Fitting a nanobody to the ribonuclease VapC

A phenylalanine on a helix is the lone aromatic residue at the site studied here on the target, the bacterial ribonuclease VapC. Around it lie aliphatic, small polar and charged side chains. Every structure and binding effect described below is computed, and none has been measured.

Target sequence: MIVLLASTVLIDVLRARANRRAQLAELVEGGHTLATTALNIGEVYAGMRPGEEAKTEAFLSGLECYPITAAIARRAGSLKGKWAQKGRTLTLADMLVAATALEHDLTLMTDNRKDFPVAGLHLLP

Starting nanobody: QLQLVESGGGLVQAGGSMRLSCAASRNVASYRVGWHRQAPGKQRELVAKIIFGITGYADSVKGRFTISRDNTKNTVYLQMNSLKVEDTAVYYCAAYSSGERREYWGQGTQVTVSS

Here is the predicted structure of the unmutated complex.
Amino acid sequence: MIVLLASTVLIDVLRARANRRAQLAELVEGGHTLATTALNIGEVYAGMRPGEEAKTEAFLSGLECYPITAAIARRAGSLKGKWAQKGRTLTLADMLVAATALEHDLTLMTDNRKDFPVAGLHLLP
Amino acid sequence: QLQLVESGGGLVQAGGSMRLSCAASRNVASYRVGWHRQAPGKQRELVAKIIFGITGYADSVKGRFTISRDNTKNTVYLQMNSLKVEDTAVYYCAAYSSGERREYWGQGTQVTVSS
């Protein structure tokens, strides 16, 4: 399967947190592909600490990278709007990631399952 | 333009070992590098890959093959142990970077495992 990595997972790998490197190694050994979106790349670079440039590039450049298309943006906006009508504000960033996973039939790895109340979305902790 | 050159292939007895090298024309630390193989009459298959020090293997080679990278030499290795006749194939090195949206391939090296 293709596993879409949310930004917090990417940061965990770069900073050697939460045993994420070992978790991802098991997925890769199982024949799975690691991916992210262009949005997540932007978020990681926005939060990058001094001295992390080389390792950040080395990690992110090796991942499959899904673009944020107009179709994905429309779907994300609709998901956010539906939940806003129910009184719950989900971020557009999270809905862009969710919409990417839905459009490409990807499994999303995230620490924040509660932020992704999206029908048909496959999640990994 | 990235160039990849494989070496280290040849003839080896079943149960033996061999190390393949993939020499890159420039630094590949920012690339996902993979070893692929193609046996006669079969489709090319991924054998091993390395991304940021995270490694993965096909089930058929797991525990027998090891991929590694030496960034000071711009070289990626495939250590192959406990070789079997079914490991006979042309082995290719490939490199991918999402920033370039391009996959680079070497021309391949033949590995032949005799019983």
């Amino acid at each position: 399967m293709i596993v879409l990595l949310a930004s917090t997972v990417l940061i965990d790998v770069l900073r050697a947190r939460a045993n994420r490197r070992a978790q991802l190694a098991e997925l890769v050994e199982g024949g799975h592909t690691l991916a992210t979106t262009a949005l997540n790349i932007g978020e990681v670079y926005a939060g990058m600490r001094p001295g992390e440039e080389a390792k950040t590039e080395a990690f992110l450049s090796g991942l499959e990278c899904y673009p944020i298309t107009a179709a994905i943006a429309r779907r994300a906006g609709s998901l956010k709007g539906k939940w806003a009508q129910k009184g719950r504000t989900l971020t557009l960033a999270d809905m862009l990631v969710a919409a990417t996973a839905l459009e490409h039939d990807l499994t999303l790895m995230t620490d924040n399952r509660k932020d992704f109340p999206v029908a048909g979305l496959h999640l990994l902790p | 333009q990235l160039q990849l050159v494989e070496s280290g292939g040849g003839l080896v007895q079943a149960g033996g070992s061999m190390r393949l090298s993939c020499a890159a024309s420039r630094n590949v630390a920012s690339y996902r590098v993979g070893w692929h193989r193609q046996a006669p009459g079969k489709q090319r298959e991924l054998v091993a890959k390395i991304i940021f020090g995270i490694t993965g293997y096909a089930d058929s080679v797991k525990g027998r093959f090891t991929i590694s990278r030496d960034n000071t030499k711009n070289t990626v290795y495939l250590q192959m142990n406990s070789l079997k006749v079914e490991d006979t194939a042309v082995y290719y090195c490939a490199a991918y970077s999402s920033g370039e949206r391009r996959e680079y391939w070497g021309q391949g090296t033949q590995v032949t495992v005799s019983s």

Numbering runs sequentially along each chain and follows no antibody scheme. Target residues are always marked as such, and the rest belong to the binder, whose binding loops are CDR1, CDR2 and CDR3.

At the start, CDR2 supplies the hydrophobic side chains: I51 lies against target G62 and L63, F52 against target V13, K55, A58 and F59, and I54 against target L24, A25 and V28. R32 forms a salt bridge with target E64, as does framework K62 with target E29, while S98 hydrogen-bonds to the backbone of target S61. Each candidate is built from the running best, initially this design, and compared with it.

Problem: What does S30T+F52W do, adding a methyl group in CDR1 and enlarging the ring in CDR2?

Solution: Predicted binding is weaker, and the starting design stays. S30 only grazes the target helix, whereas F52 is seated against target V13 and F59. Tryptophan may fit that space poorly, but the candidate has no reliable pose and the substitutions are not separated here.

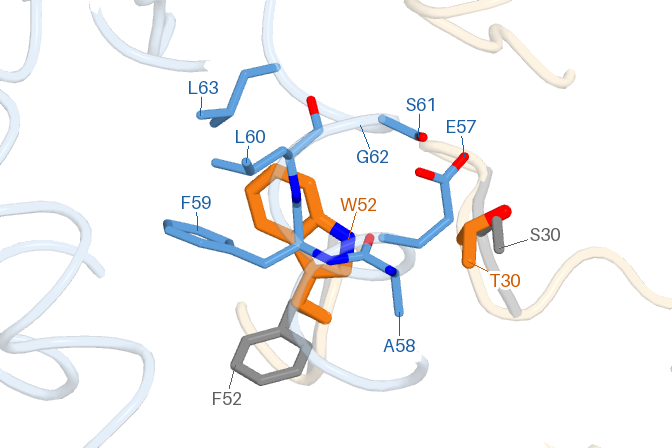
S30T+F52W laid onto the earlier pose near target E57 to L63, with old side chains gray, new ones orange and target residues blue. Dashes in these pictures mark polar contacts in a single prediction; a bond that most other predictions lack is treated as absent in the text.

Problem: How does a flexible chain in place of the CDR2 ring, F52M, fare?

Solution: It reduces predicted binding. Methionine is hydrophobic too, so greasiness alone seems unable to reproduce the fit of the ring against target V13, K55, A58 and F59. Its own contacts are uncertain.

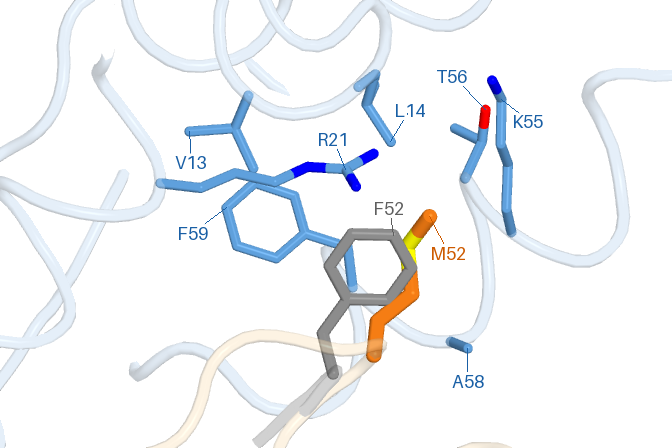
F52M beside target V13, R21, K55, A58 and F59.

Problem: What follows from S30K+R101V, which adds a positive charge to CDR1 and removes one from CDR3?

Solution: The candidate is predicted to bind more weakly. S30 merely brushes target E57, A58, S61 and G62, and R101 has no consistent partner at this stage. With no dependable model of the new complex, the contacts do not explain the loss.

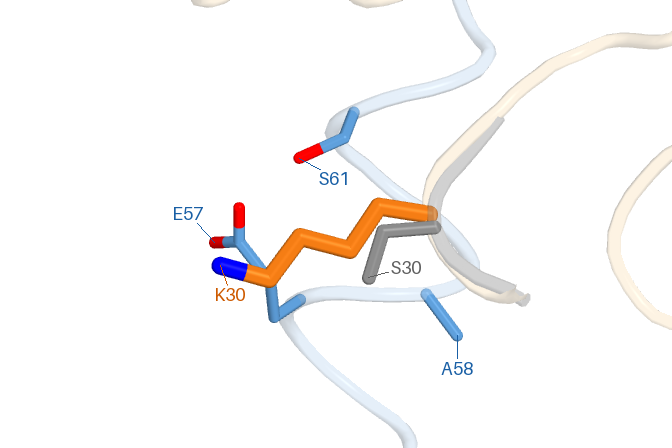
S30K laid onto the earlier pose, with target E57, A58 and S61.

Problem: What happens when G99K gives a CDR3 glycine a long, positive side chain?

Solution: Predicted binding is improved, and G99K joins the running best. The glycine has no lasting contact, while the lysine forms a salt bridge with target E57. The gain probably comes from reaching this acidic helix residue without giving up an existing side-chain contact.

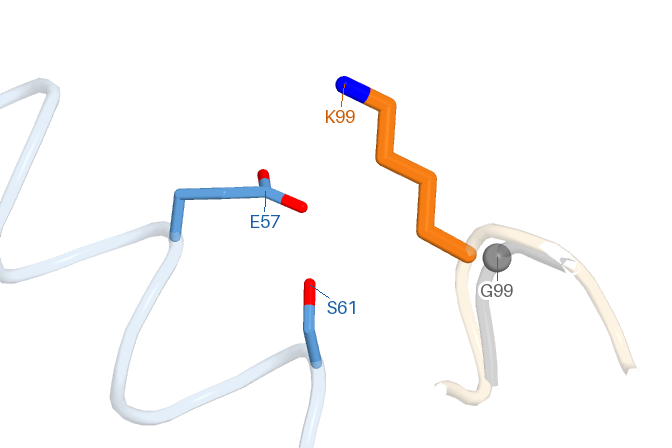
G99K with target E57 and S61.

Problem: How does CDR3 take Y96W+R101G, a larger ring combined with the removal of an arginine?

Solution: Predicted binding is reduced. Y96 rests against target E64 and R101 has no regular contact, but their replacements cannot be placed with confidence. The added bulk, a looser loop or both could be responsible.

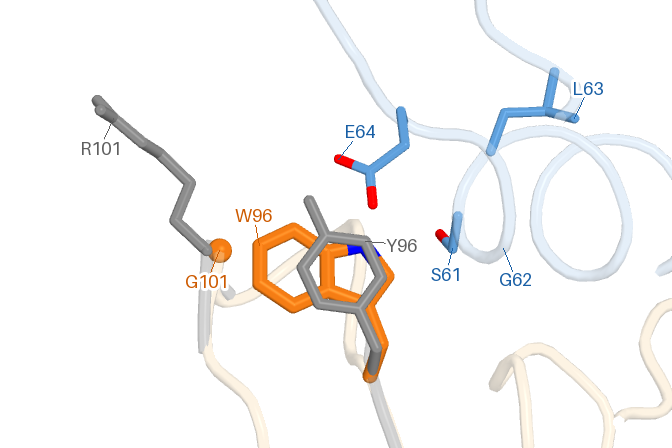
Y96W+R101G laid onto the earlier pose, with target S61 to E64.

Problem: What is the effect of F52L+G56P, both in CDR2?

Solution: Predicted binding is much weaker. Leucine replaces the ring that meets target V13 and F59, and proline replaces a glycine skimming target V28 and E29. Proline restricts the backbone and might distort the loop, though no trustworthy pose shows this and neither substitution is tested alone.

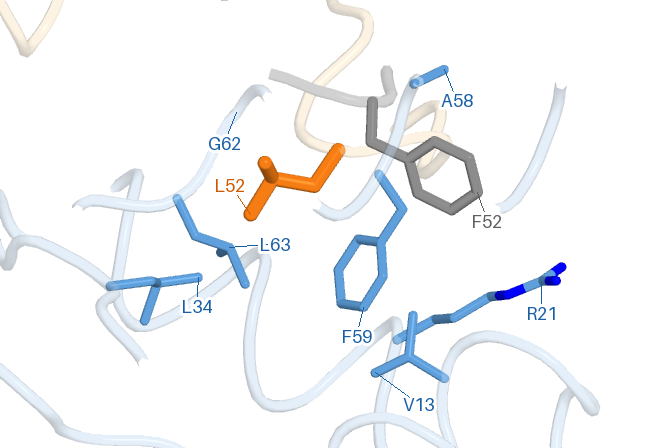
F52L among target V13, R21, L34, A58 and F59.

Problem: What comes of S30T+S97N, modest polar exchanges in CDR1 and CDR3?

Solution: Predicted binding is essentially unchanged, and neither is kept. In the running best S30 lies against target A58, and threonine reaches target E57 as well. Asparagine at 97, like serine, makes only glancing contact with target S61.

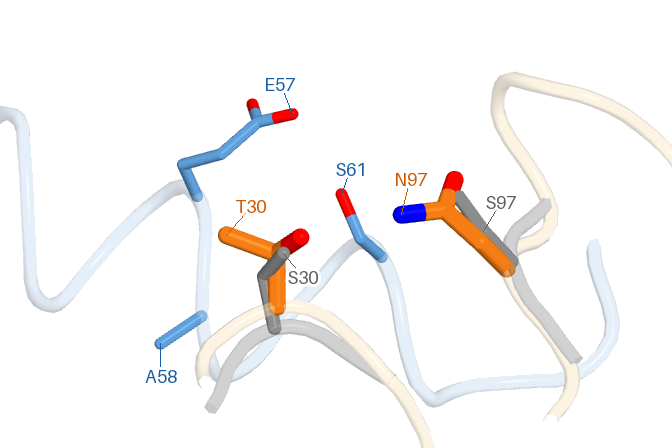
S30T+S97N with target E57, A58 and S61.

Problem: What if F52G removes the CDR2 side chain altogether?

Solution: Predicted binding stays about level, so the running best retains F52. Glycine only grazes target F59 and G62, and the binder shifts, bringing I51 against target V28 and I54 against target R21 and L34. Meanwhile R32 loses its salt bridge with target E64 and its hydrogen bond and packing with target G62. The gains and losses appear to cancel.

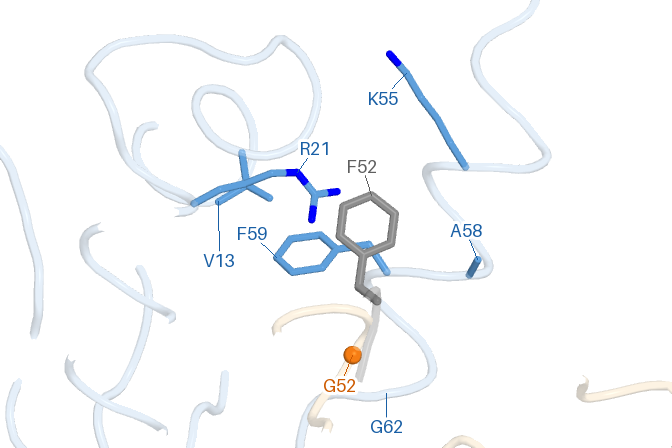
F52G with target V13, R21, K55, A58, F59 and G62.

Problem: How does I51T+K99D fare, making a CDR2 position more polar and reversing a CDR3 charge?

Solution: Predicted binding falls sharply. I51 sits against target G62 and L63, and threonine offers less hydrophobic surface there. Aspartate at 99 cannot keep the salt bridge with target E57 and may repel it. Both are plausible causes, but the new pose is unresolved.

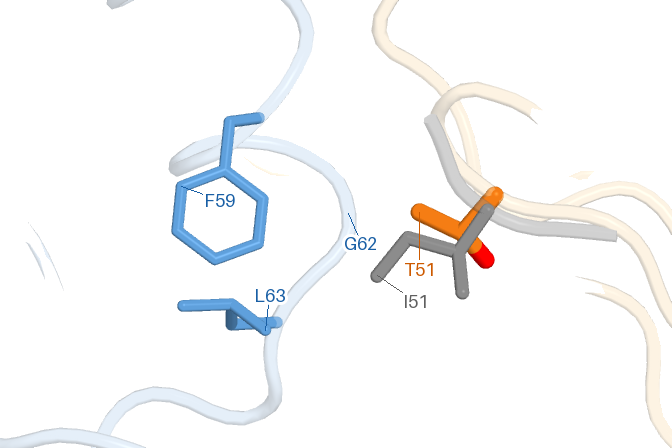
I51T laid onto the earlier pose, with target F59, G62 and L63.

Problem: What does the CDR1 substitution S30T do by itself?

Solution: It leaves predicted binding about the same and is not adopted. Threonine again adds contact with target E57 to that with target A58, to no evident benefit. This suggests that F52W causes the loss in the first candidate, although that design lacks K99.

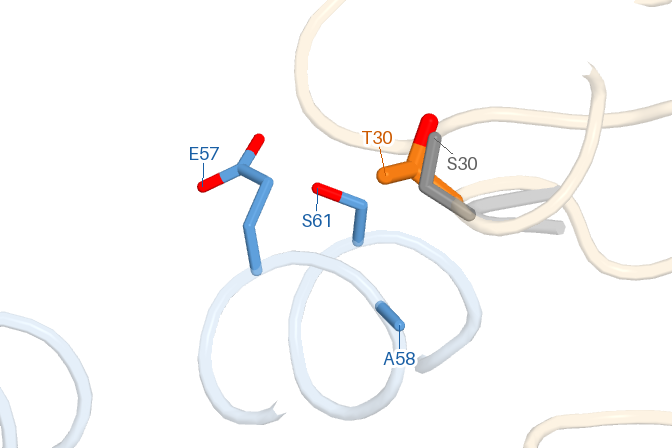
S30T with target E57, A58 and S61.

Problem: What results from F52E+K99Q, an acid in CDR2 and a neutral amide in CDR3?

Solution: Weaker binding is predicted. Glutamate puts a charge where the ring meets hydrophobic target V13 and F59, and glutamine lacks the charge to pair with target E57. Either could matter, and no reliable structure tells them apart.

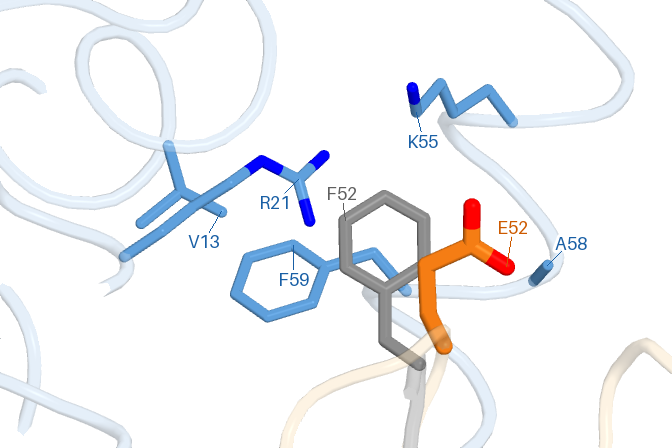
F52E with target V13, R21, K55, A58 and F59.

Problem: What happens when Y96N swaps a CDR3 ring for a short amide?

Solution: Predicted binding is greatly reduced. Tyrosine lies against target E64, on a strand, and asparagine is probably too small to cover the same surface. Where it would sit is uncertain.

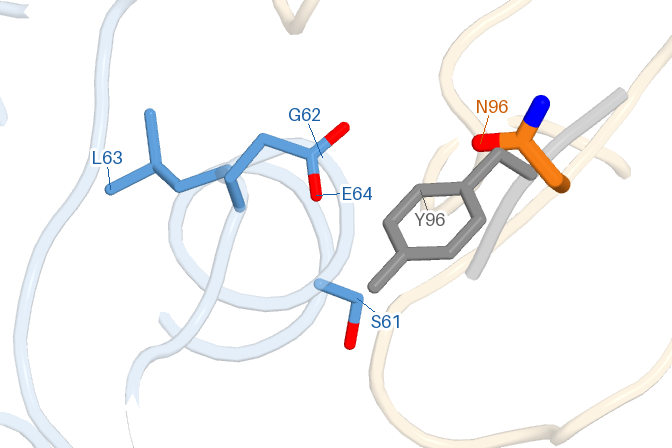
Y96N with target S61 to E64.

Problem: How does CDR2 respond to F52Q, which is polar but uncharged?

Solution: Predicted binding is weaker. The candidate yields no dependable pose, but a flexible amide is presumably a poor stand-in for the ring beside target V13, A58 and F59, since it takes up room while offering little hydrophobic surface.

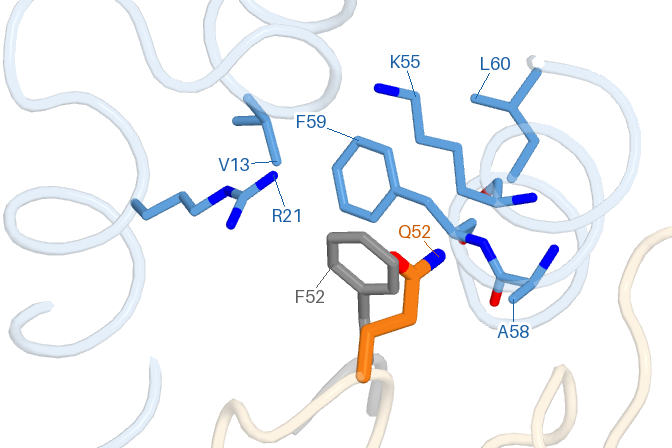
F52Q laid onto the earlier pose, with target V13, R21, K55, A58 and F59.

Problem: What does T55W do, putting a large ring on another CDR2 position?

Solution: It makes predicted binding far weaker. T55 only skims target A25, V28 and E29. Light contact need not mean spare room, and tryptophan may crowd this helix or disturb its own loop, though its placement is unknown.

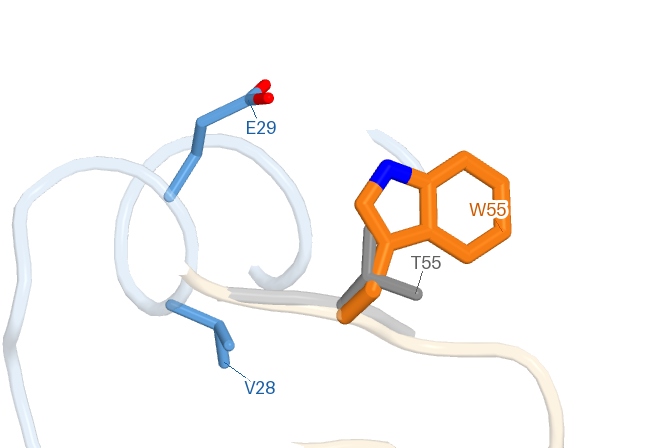
T55W laid onto the earlier pose, with target V28 and E29.

Problem: What follows from G53E+S97T, which adds an acid to CDR2 and a methyl group to CDR3?

Solution: Predicted binding is much stronger, and both join G99K in the running best. G53 has no stable partner, whereas E53 forms a salt bridge with target R21. S97 just brushes target S61, whereas T97 hydrogen-bonds to its backbone.

Elsewhere, F52 gains contact with target R21 and K99 with target S61, and K62 recovers its initial salt bridge with target E29. K49 loses a hydrogen bond to the backbone of target H32, and I54 leaves target V28. Charge pairing and a better-anchored CDR3 may both contribute, but their shares cannot be separated.

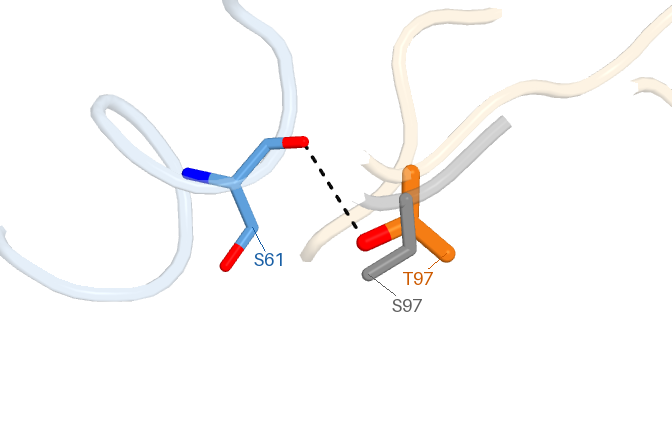
S97T with target S61.

Problem: How does the CDR3 substitution Y96W fare alone?

Solution: Predicted binding is practically unchanged, so tyrosine stays. Y96 now both lies against target E64 and hydrogen-bonds to it. Tryptophan gives up that bond but covers target L63 as well as E64, while I54 gains contact with target F59. Set beside Y96N, this suggests that a broad ring matters more than the hydroxyl.

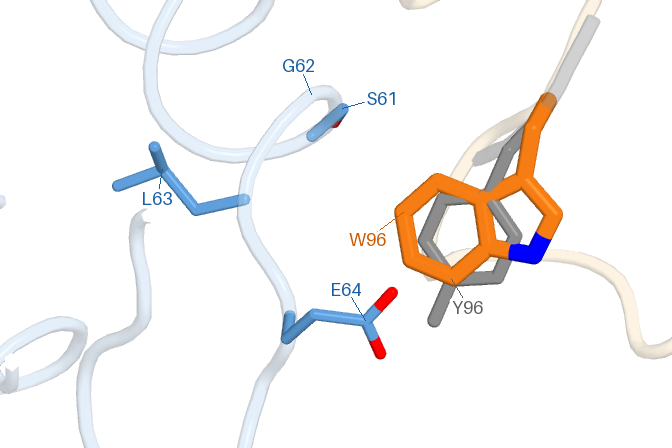
Y96W with target S61 to E64.

Problem: What comes of S30I+Y96R, a hydrophobic residue in CDR1 and a positive one in CDR3?

Solution: Much weaker binding is predicted, with the binder in a different pose. I30 loses the light contact that serine has with the target helix. Arginine might be expected to pair with target E64, the partner of Y96, but instead hydrogen-bonds to the backbone of target V28. Loss of the ring is a plausible cause, though S30I may contribute.

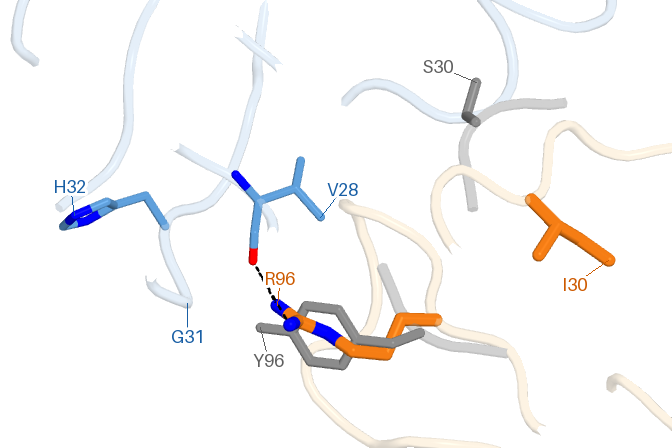
S30I+Y96R with the old binder laid onto the new pose, near target V28, G31 and H32.

Problem: What is the effect of a branched aliphatic residue in CDR2, F52I?

Solution: Predicted binding drops steeply. In the running best, F52 meets target V13, R21, K55, A58 and F59. Isoleucine branches close to the backbone and may fit awkwardly where a flat ring lies, but there is no firm pose to confirm this.

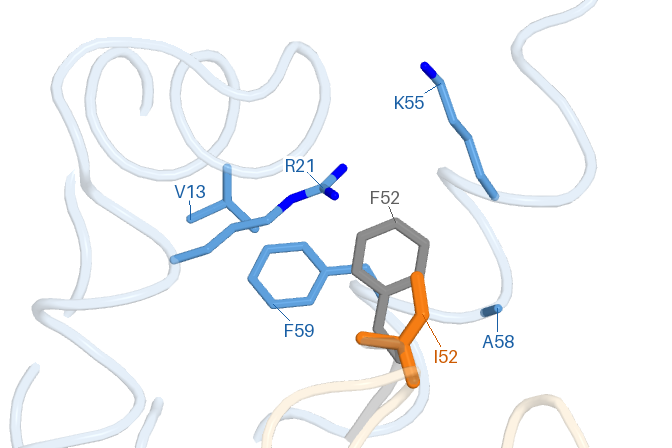
F52I with target V13, R21, K55, A58 and F59.

Problem: What does F52G do in CDR2 with E53 and T97 present?

Solution: Predicted binding is greatly improved, and the candidate becomes the running best. Glycine itself hardly reaches target A58 and F59, but its neighbours gain packing: I51 with target F59, E53 with target R21 and I54 with target V13. K62 loses packing with target E29 and K99 with target S61, yet both keep their salt bridges, and this time R32 holds its contacts.

Removing the side chain seems to let the loop settle closer, so that its neighbours take over the surface the ring covered. Since the same substitution is neutral earlier, the benefit appears to depend on E53, T97 or both, perhaps because they steady the pose.

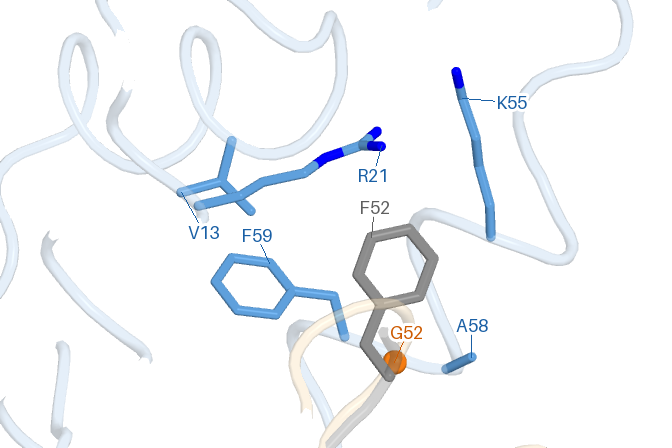
F52G with target V13, R21, K55, A58 and F59.

The best design overall is F52G+G53E+S97T+G99K. Its predicted binding is far stronger than that of the start, and its interface is modelled with confidence.

Final sequence: QLQLVESGGGLVQAGGSMRLSCAASRNVASYRVGWHRQAPGKQRELVAKIIGEITGYADSVKGRFTISRDNTKNTVYLQMNSLKVEDTAVYYCAAYTSKERREYWGQGTQVTVSS

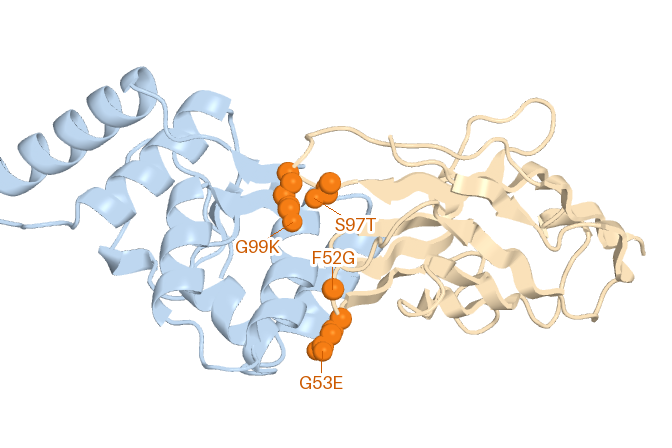
The whole final complex, with the target pale blue, the binder pale orange and the side chains that differ from the start as orange spheres.

The predictions favor a binder that covers the target's hydrophobic helix faces with aliphatic CDR2 side chains: I51 on target F59 and G62, and I54 on target V13, R21, L24, A25 and F59. Position 52 does best as glycine once E53 and T97 are present. Without them glycine and phenylalanine are about equal, and every candidate with another residue there loses ground.

Around that patch, the predictions favor complementary charges: E53 for target R21, K99 for target E57, R32 for target E64 and K62 for target E29. In CDR3 they favor an aromatic ring at 96 against target E64, and small hydroxyl-bearing residues, T97 and S98, bonded to the backbone of target S61. Serine and threonine serve equally at 30.

The choices to avoid, on these predictions, are medium-sized side chains at 52, tryptophan at 55 and loss of the ring at 96. Proline at 56, a polar residue at 51 and loss of the positive charge at 99 are also suspect, although each appears only alongside another substitution.